The target is an Apple domain-containing protein from the freshwater mussel Potamilus streckersoni, and the sequence here may be just one domain of it. The site combines an exposed strand edge with neighbouring loops and helical segments that carry aromatic and charged side chains.

Target sequence: MRNKEDFVCIILILLIEYALSQDKCERGPCLGQFTFGHFLPRSVFTTKYEVSPYQCVIECLLRKQRCKSFNYRRSALSCQLCEEDSGPGGINLQPKAGLDHSNINTWRNIPVGHCKERNCSWTERCDSSKADSKSACVKMGNNLDAVLPSI

Starting minibinder, 71 residues: GVKMAFEKPGDDLSFALYIEKDDGFSDEEIEEILKKAKEFISEEFGIDASKLEVSYYESKKYDEYRFKVKK

In silico complex, binder last:
Amino acid sequence: MRNKEDFVCIILILLIEYALSQDKCERGPCLGQFTFGHFLPRSVFTTKYEVSPYQCVIECLLRKQRCKSFNYRRSALSCQLCEEDSGPGGINLQPKAGLDHSNINTWRNIPVGHCKERNCSWTERCDSSKADSKSACVKMGNNLDAVLPSI
Amino acid sequence: GVKMAFEKPGDDLSFALYIEKDDGFSDEEIEEILKKAKEFISEEFGIDASKLEVSYYESKKYDEYRFKVKK
Repeated sequence: MRNKEDFVCIILILLIEYALSQDKCERGPCLGQFTFGHFLPRSVFTTKYEVSPYQCVIECLLRKQRCKSFNYRRSALSCQLCEEDSGPGGINLQPKAGLDHSNINTWRNIPVGHCKERNCSWTERCDSSKADSKSACVKMGNNLDAVLPSI
Repeated sequence: GVKMAFEKPGDDLSFALYIEKDDGFSDEEIEEILKKAKEFISEEFGIDASKLEVSYYESKKYDEYRFKVKK
């Protein structure tokens, strides 16, 4: 019926329709890989709270020299950034309901907005949807009482 | 933008679509996005769209729709 080029065009049309009100994924959908129901049991160096899975991706991408993967816990809206990845030659994942794991190198076409221009403090997260770099760093909520930098 | 992730352990594929609440989509727009996501998964990964089961998770910051292949 339709070939892949027509399907990709439909997806791009959806992205264009929403470009005026939000960040857009350039050159197609924002696509990455999770291993659902699993986590990396070590190498976490920081945890971000009150973030969506997409915001977790942004936090890891902004630390590209150190962050290789992350664990995301949906019930806590928390994002554990990891220095190591999973897979061949890496650390074995362990099953855990409610946790999802992703290697950062599986994520492409992620718009980072003004986050690329700003280093936020360890008590902040970066919001890629903000209109300028001065407002991109947002303080994390009361759950930050337990957050400590790994260094 | 449309935010998707997939899991590919062997031959068992599953997908998650994440819709941030701050995007402000209406219910009708979300329904269309889900339809388009099924079409994308079907065409890109060669999966019969009628075999995709959808489950839903809501939180304060996002909605999540998981697509799994039923036998």

The binder's first strand pairs with the target backbone around Cys30 to Phe34, while its other strands reach toward target Phe36, Pro53 and Arg74. Each variant is made from the working design, meaning the best so far, and compared with it. All structures and binding outcomes here are computer predictions, not measurements.

## Variant 1: Ala16 and Lys36

The binder gets threonine in place of Ala16, which rests against target Phe36 from the second strand, and tryptophan in place of Lys36, a helix residue with no steady target contact. Predicted affinity falls. The variant cannot be placed reliably on the target. Either larger side chain might crowd its surroundings.

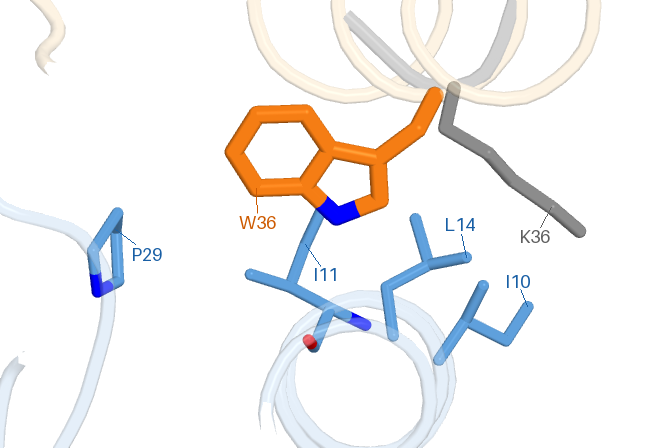
Tryptophan in place of Lys36, overlaid on the earlier pose, with the old side chain gray, the new one orange and target Ile10, Ile11, Leu14 and Pro29 blue. Each close-up shows one of several predicted models, with close polar atoms joined by dashes; only those that persist from model to model count as bonds in the text.

## Variant 2: Glu20

Aspartate in place of Glu20 shortens a second-strand side chain that hydrogen bonds to target Ser52. This is predicted to weaken binding, and the binder's position becomes uncertain. Since the charge is unchanged, lost reach is the likely cause.

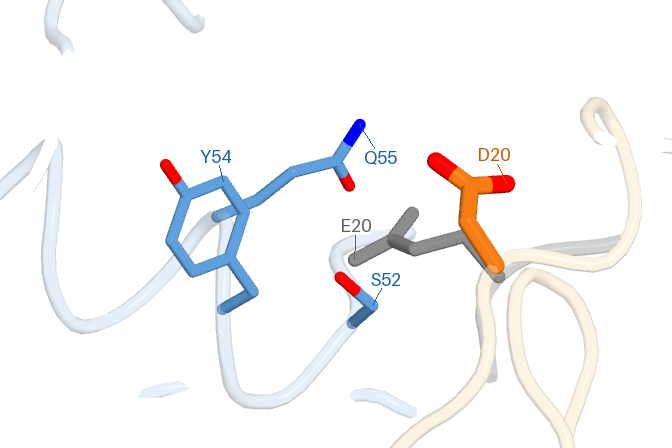
Aspartate in place of Glu20, overlaid on the earlier pose near target Ser52, Tyr54 and Gln55.

## Variant 3: Phe40 and Arg66

Valine goes in place of Phe40, a helix residue touching target Ile11 and Pro29, and histidine in place of Arg66. That fourth-strand arginine lies against target Phe36 and forms a salt bridge with target Asp100, close to the like charge of target Arg74. Predicted affinity drops, with no dependable complex to inspect. Histidine, shorter and mostly neutral, probably cannot keep the bridge, though the valine may contribute.

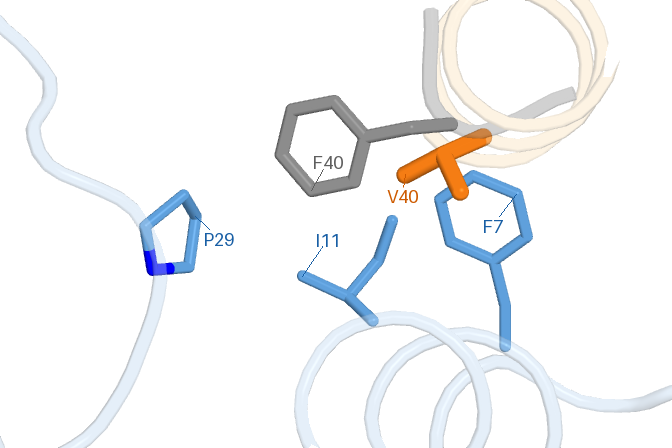
Valine in place of Phe40, set on the earlier pose beside target Phe7, Ile11 and Pro29.

## Variant 4: Tyr62

The edit is asparagine in place of Tyr62, whose ring projects from the fourth strand among target Ser52, Pro53, Tyr72 and Leu77. It is predicted to diminish binding. No clear binding mode emerges, but a small polar amide presumably covers this largely nonpolar patch poorly.

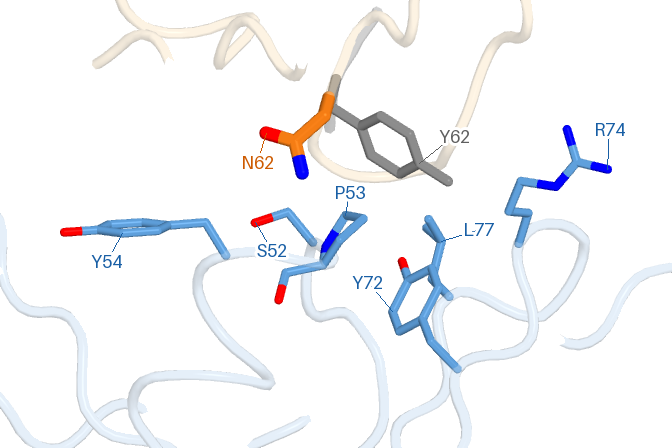
Asparagine in place of Tyr62, overlaid on the earlier pose among target Ser52, Pro53, Tyr72 and Leu77.

## Variant 5: Glu39 and Arg66

This variant has alanine in place of Glu39, a helix residue without a regular target partner, and tryptophan in place of Arg66, the partner of target Phe36 and Asp100. Binding is predicted to weaken, and the docking is unresolved. Tryptophan cannot form a salt bridge, which may be the problem, although neither edit is tested alone.

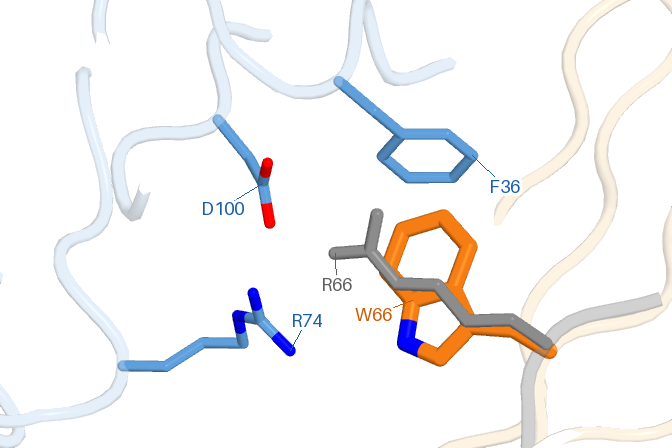
Tryptophan in place of Arg66, set on the earlier pose with target Phe36, Arg74 and Asp100.

## Variant 6: Phe6 and Glu43

Methionine in place of Phe6 changes a first-strand residue that touches target Gly32 and Gln33 and pairs with the backbone of Gly32 and Phe34. Leucine in place of Glu43 changes a helix position with no lasting contact. Predicted affinity declines, leaving no trustworthy geometry. A flexible chain may support the strand pairing less well than a ring, but the helix edit could equally be responsible.

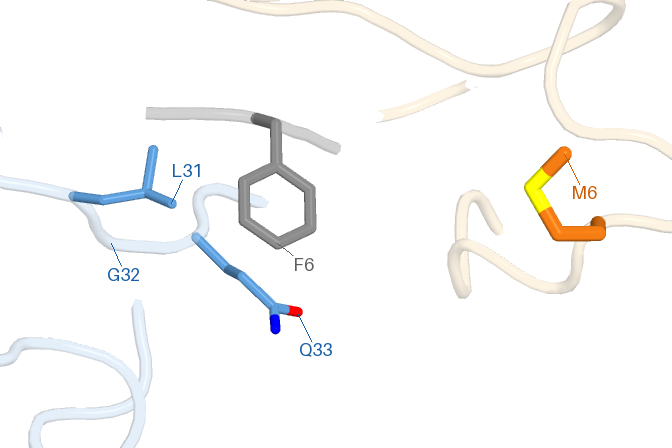
Methionine in place of Phe6, overlaid on the earlier pose along target Leu31, Gly32 and Gln33.

## Variant 7: Ala5 and Tyr18

The binder takes tyrosine in place of Ala5, which sits against target Phe34 and Trp107, and leucine in place of second-strand Tyr18, which meets target Phe34 and Pro53. Together they are predicted to diminish binding. The new contacts are uncertain. Tyrosine may overfill a space suited to a methyl group, or leucine may cover less than the old ring.

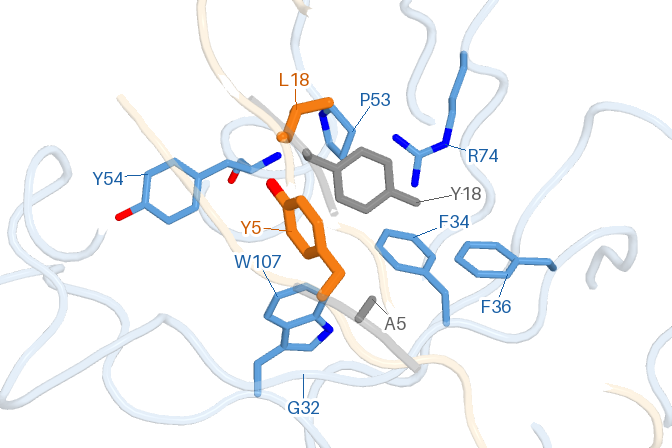
Tyrosine in place of Ala5 and leucine in place of Tyr18, near target Phe34, Pro53 and Trp107.

## Variant 8: Glu7 and Arg66

Leucine goes in place of first-strand Glu7, which runs along target Phe34, Thr35 and Phe36 and hydrogen bonds to the Phe36 backbone. Tryptophan again goes in place of Arg66, opposite target Asp100. Predicted affinity falls, and the binder finds no convincing position. Both edits remove polar groups that the interface uses, so either could explain it.

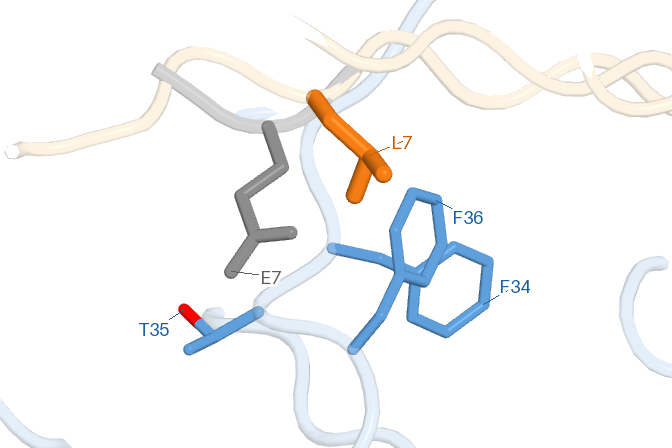
Leucine in place of Glu7, set on the earlier pose beside target Phe34, Thr35 and Phe36.

## Variant 9: Glu43

Threonine in place of Glu43 alters a helix residue that has no consistent contact with the target. The edit is predicted to weaken binding, and no reliable complex results. The contacts do not explain this, though beta-branched threonine is generally less comfortable in helices.

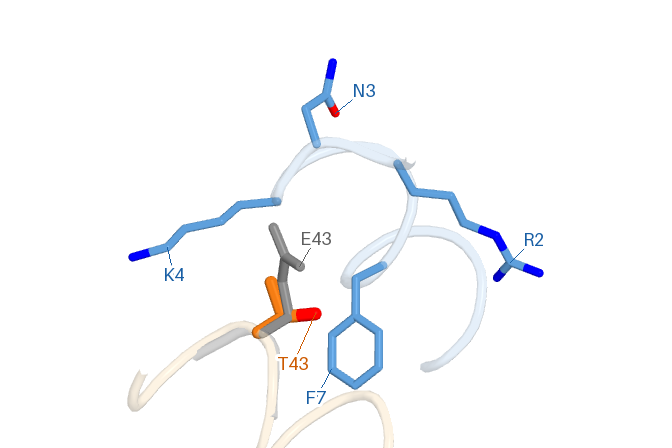
Threonine in place of Glu43, overlaid on the earlier pose near target Arg2, Asn3, Lys4 and Phe7.

## Variant 10: Lys3 and Glu64

Two charges are reversed: glutamate in place of first-strand Lys3, which touches target Cys30 and Tyr54, and arginine in place of fourth-strand Glu64, which forms a salt bridge with target Arg74. Predicted affinity goes down. The arrangement is unclear, but arginine would plausibly turn that attraction into repulsion, and the new glutamate may also fit poorly.

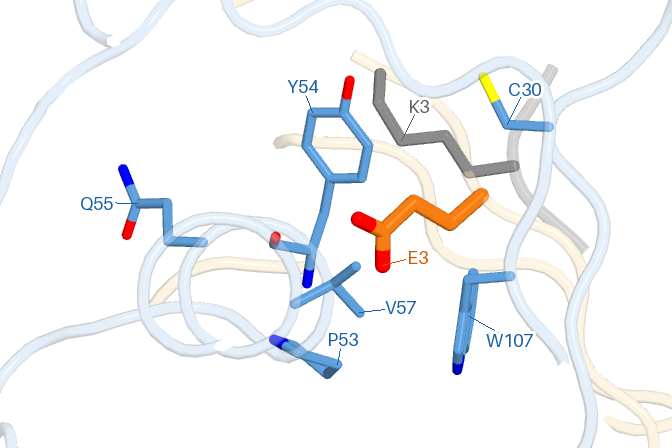
Glutamate in place of Lys3, set on the earlier pose with target Cys30, Pro53, Tyr54 and Trp107.

## Variant 11: Tyr18

Alanine in place of Tyr18 removes the ring lying against target Phe34 and Pro53. Binding is predicted to diminish, with no well-defined placement. As a lone edit, this suggests that the ring supplies useful packing against the target, within the binder, or both.

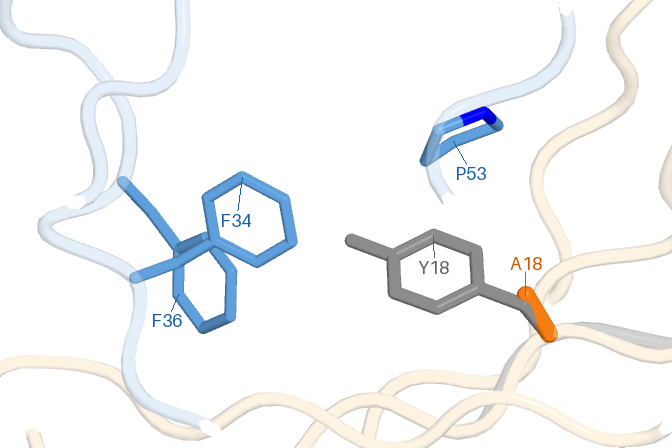
Alanine in place of Tyr18, overlaid on the earlier pose beside target Phe34, Phe36 and Pro53.

## Variant 12: Glu7 and Lys61

Aspartate goes in place of Glu7, alongside target Phe34 to Phe36, and leucine in place of Lys61, a loop residue touching target Val51 and Leu77 near the positive Arg125. Predicted affinity rises sharply, and both edits enter the working design.

The binder shifts. Its Leu61 contacts target Glu50, Val51, Ser52 and Leu77, its Lys60 gains a salt bridge to target Glu50, and its Asp7 keeps only the Phe36 contact. Leucine probably suits the nonpolar patch while relieving charge repulsion, but its effect cannot be separated from the aspartate's.

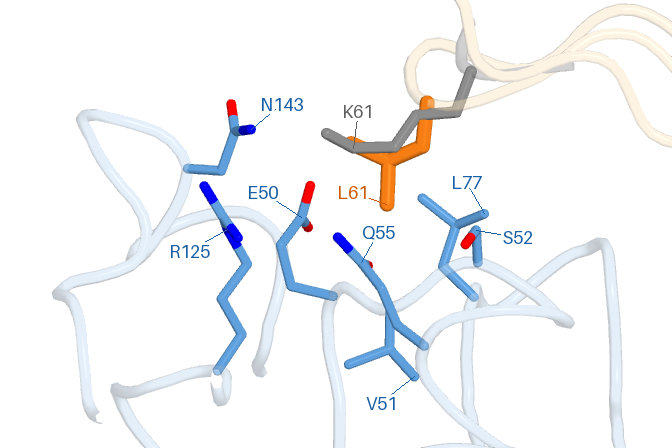
Leucine in place of Lys61, with target Glu50, Val51, Ser52, Leu77 and Arg125.

## Variant 13: Tyr18 and Arg66

The edits are glycine in place of Tyr18, which covers target Phe34 and Pro53, and glutamate in place of Arg66, which pairs with target Asp100. They are predicted to weaken binding greatly, and no credible pose remains. Glycine may leave a gap and loosen the strand, while glutamate would probably face another acid.

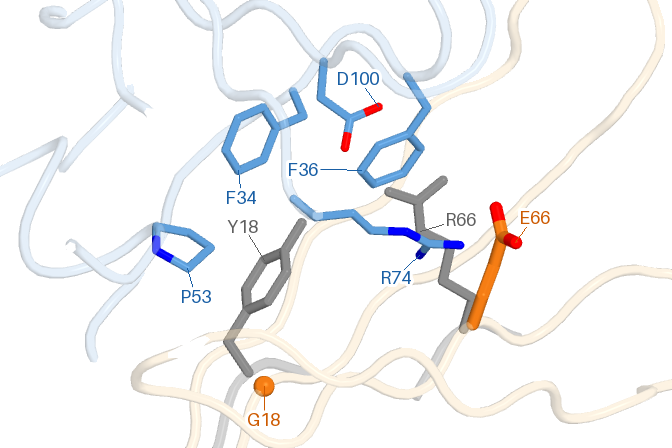
Glycine in place of Tyr18 and glutamate in place of Arg66, set on the earlier pose with target Phe34, Pro53, Arg74 and Asp100.

## Variant 14: Phe40 and Asp63

Methionine goes in place of Phe40, now touching target Ile11 and Leu14, and tyrosine in place of fourth-strand Asp63, which has no steady target contact. The pair is predicted to boost binding and is carried forward.

Neither new side chain engages the target consistently, although binder Glu20 gains contact with target Tyr54. The contacts leave the gain largely unexplained.

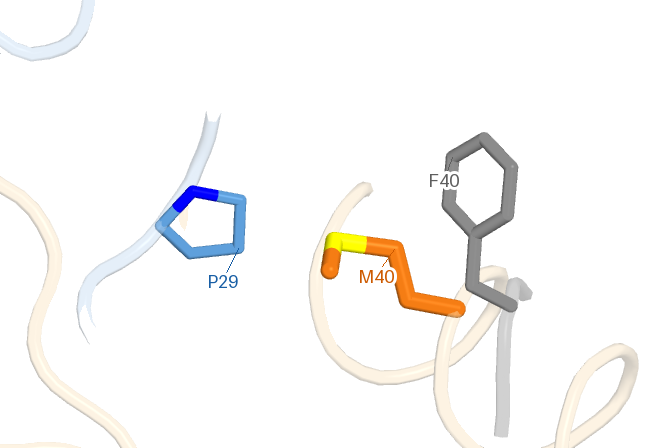
Methionine in place of Phe40 near target Pro29, with the old binder overlaid on the new pose.

## Variant 15: Leu61 and Glu64

Asparagine goes in place of Leu61, which meets target Glu50, Val51, Ser52 and Leu77, and alanine in place of Glu64, the partner of target Arg74. Predicted affinity falls steeply. The complex is too uncertain to read, but losing nonpolar packing and a salt bridge together is a plausible cause.

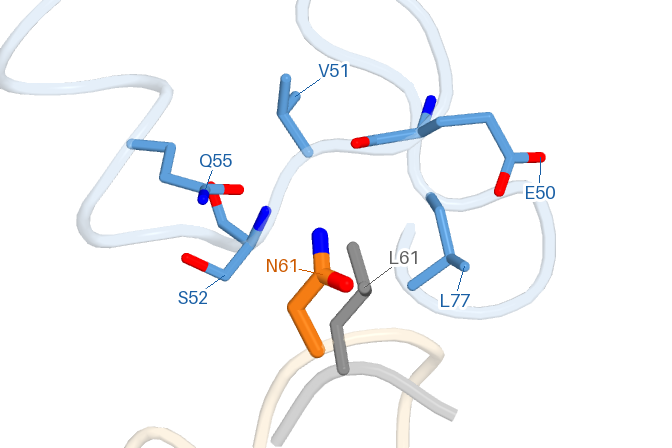
Asparagine in place of Leu61, overlaid on the earlier pose among target Glu50, Val51, Ser52 and Leu77.

## Variant 16: Lys8 and Arg66

The binder gets glutamate in place of Lys8, a loop residue against target Gln33, and asparagine in place of Arg66, next to target Phe36 and Asp100. This is predicted to diminish binding.

In a shifted pose, Glu8 touches target Lys4, Asn66 only grazes target Arg74, and binder Phe6 loses its backbone hydrogen bond to target Gly32. The missing Asp100 bridge is a likely contributor, consistent with the other Arg66 replacements.

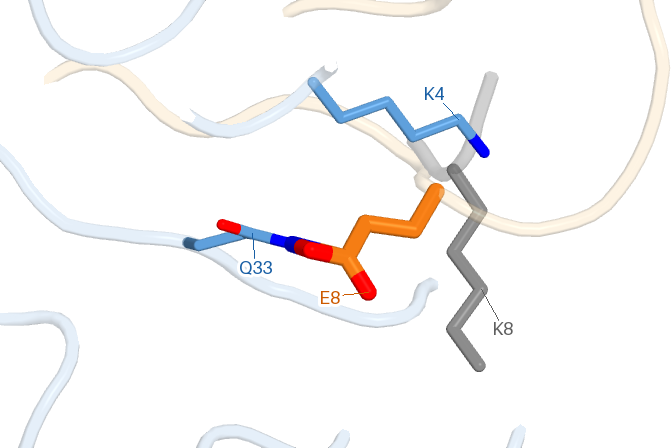
Glutamate in place of Lys8 near target Lys4 and Gln33, with the old binder overlaid on the new pose.

## Variant 17: Glu20 and Leu61

Tryptophan goes in place of Glu20, which hydrogen bonds to target Ser52 and touches Tyr54, and isoleucine in place of Leu61, on the patch around target Val51. Binding is predicted to weaken substantially.

Trp20 lies against target Ser52 and Gln55 without the hydrogen bond, and Ile61 keeps the leucine's contacts except target Glu50. The binder moves: its Tyr62 gains a hydrogen bond to target Tyr72, but its Lys60 loses the salt bridge and its Met4 unpairs from target Cys30 and Gly32. Added bulk or altered branching may lever the first strand away.

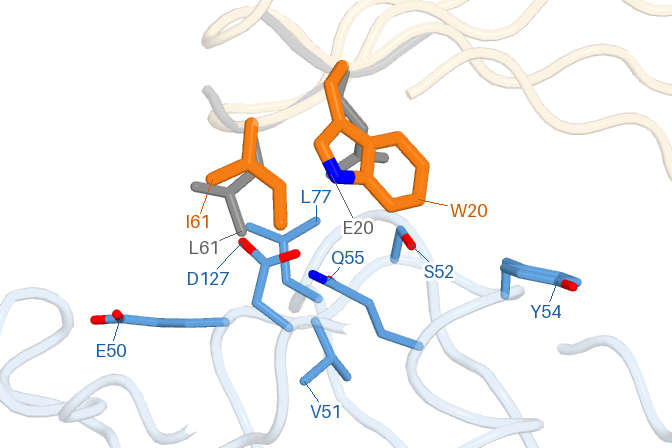
Tryptophan in place of Glu20 and isoleucine in place of Leu61 near target Val51, Ser52, Gln55 and Leu77, with the old binder on the new pose.

## Variant 18: Phe25 and Tyr62

This variant has leucine in place of Phe25, a loop residue brushing target Leu20 and Ser21, and glutamate in place of Tyr62, amid target Ser52, Pro53, Tyr72 and Leu77. Predicted affinity drops by a large margin.

Leu25 has no lasting contact, and Glu62 reaches only target Pro53. As the pose shifts, binder Ser59 meets target Leu77, while binder Met4 loses its backbone pairing. As with asparagine earlier, a smaller polar group seems a poor substitute for the tyrosine ring.

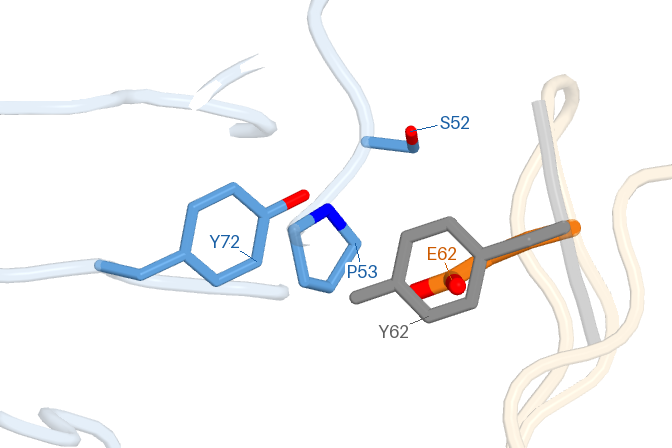
Glutamate in place of Tyr62 near target Ser52, Pro53 and Tyr72, with the old binder on the new pose.

## Variant 19: Lys3

Isoleucine goes in place of Lys3, the first-strand residue against target Cys30 and Tyr54. This is predicted to strengthen binding greatly, and it joins the working design.

Ile3 nestles among target Pro53, Tyr54 and Trp107. The binder resettles, bringing its Val2 and Met4 onto target Pro29 and its Asp7 onto target Phe34, while its Tyr62 leaves target Leu77. This lone edit accounts for the gain, probably because isoleucine favors strands and fills an aromatic pocket without burying a charge.

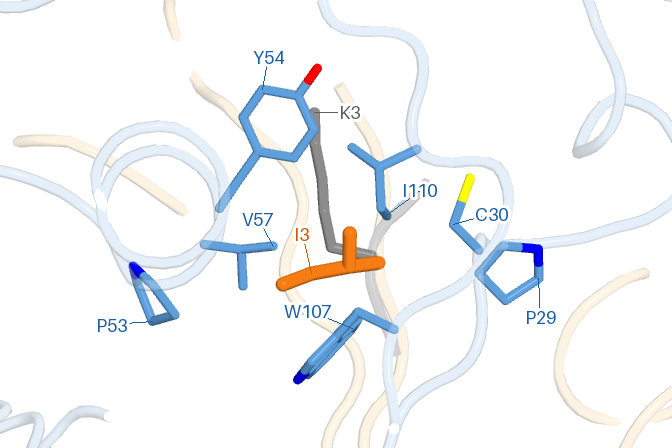
Isoleucine in place of Lys3 near target Pro29, Pro53, Tyr54 and Trp107, with the old binder on the new pose.

## What the predictions favor

The best design overall is variant 19, carrying Ile3, Asp7, Met40, Leu61 and Tyr63. Its predicted affinity is far above that of the start, and its interface is modelled with confidence.

Final sequence: GVIMAFDKPGDDLSFALYIEKDDGFSDEEIEEILKKAKEMISEEFGIDASKLEVSYYESKLYYEYRFKVKK

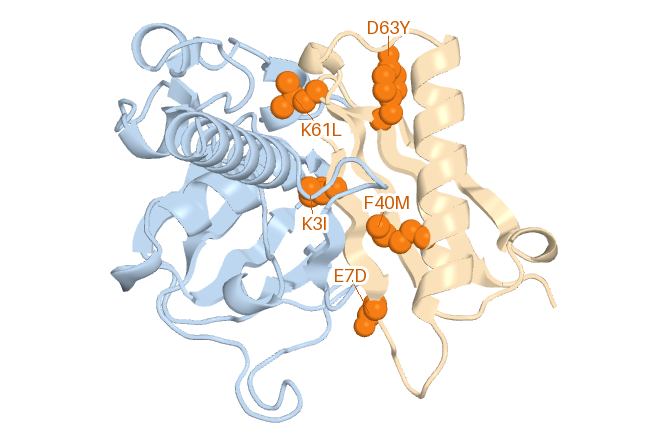
The whole final complex, with the target pale blue, the binder pale orange and the side chains that differ from the start as orange spheres.

The predictions favor a first strand that pairs with the target backbone at Cys30, Gly32 and Phe34. That strand carries a branched hydrophobe at position 3 for target Pro53, Tyr54 and Trp107, and retains a small Ala5 and an aromatic Phe6. Beside it, the binder helix lays nonpolar side chains, now including Met40, over target Pro29 and Leu31.

Single edits support keeping the binder's Tyr18 and Tyr62 rings around target Pro53, and a full-length Glu20 to reach target Ser52. Paired edits point, less firmly, to leucine at binder position 61 against target Val51 and Leu77, and to complementary charges: binder Glu64 for target Arg74, and binder Arg66 for target Asp100.

The predictions disfavor trimming those tyrosines, removing or reversing those charges, and changes that pull the first strand off its partner. They also caution against assuming that a residue without target contacts, such as binder Glu43, is free to change.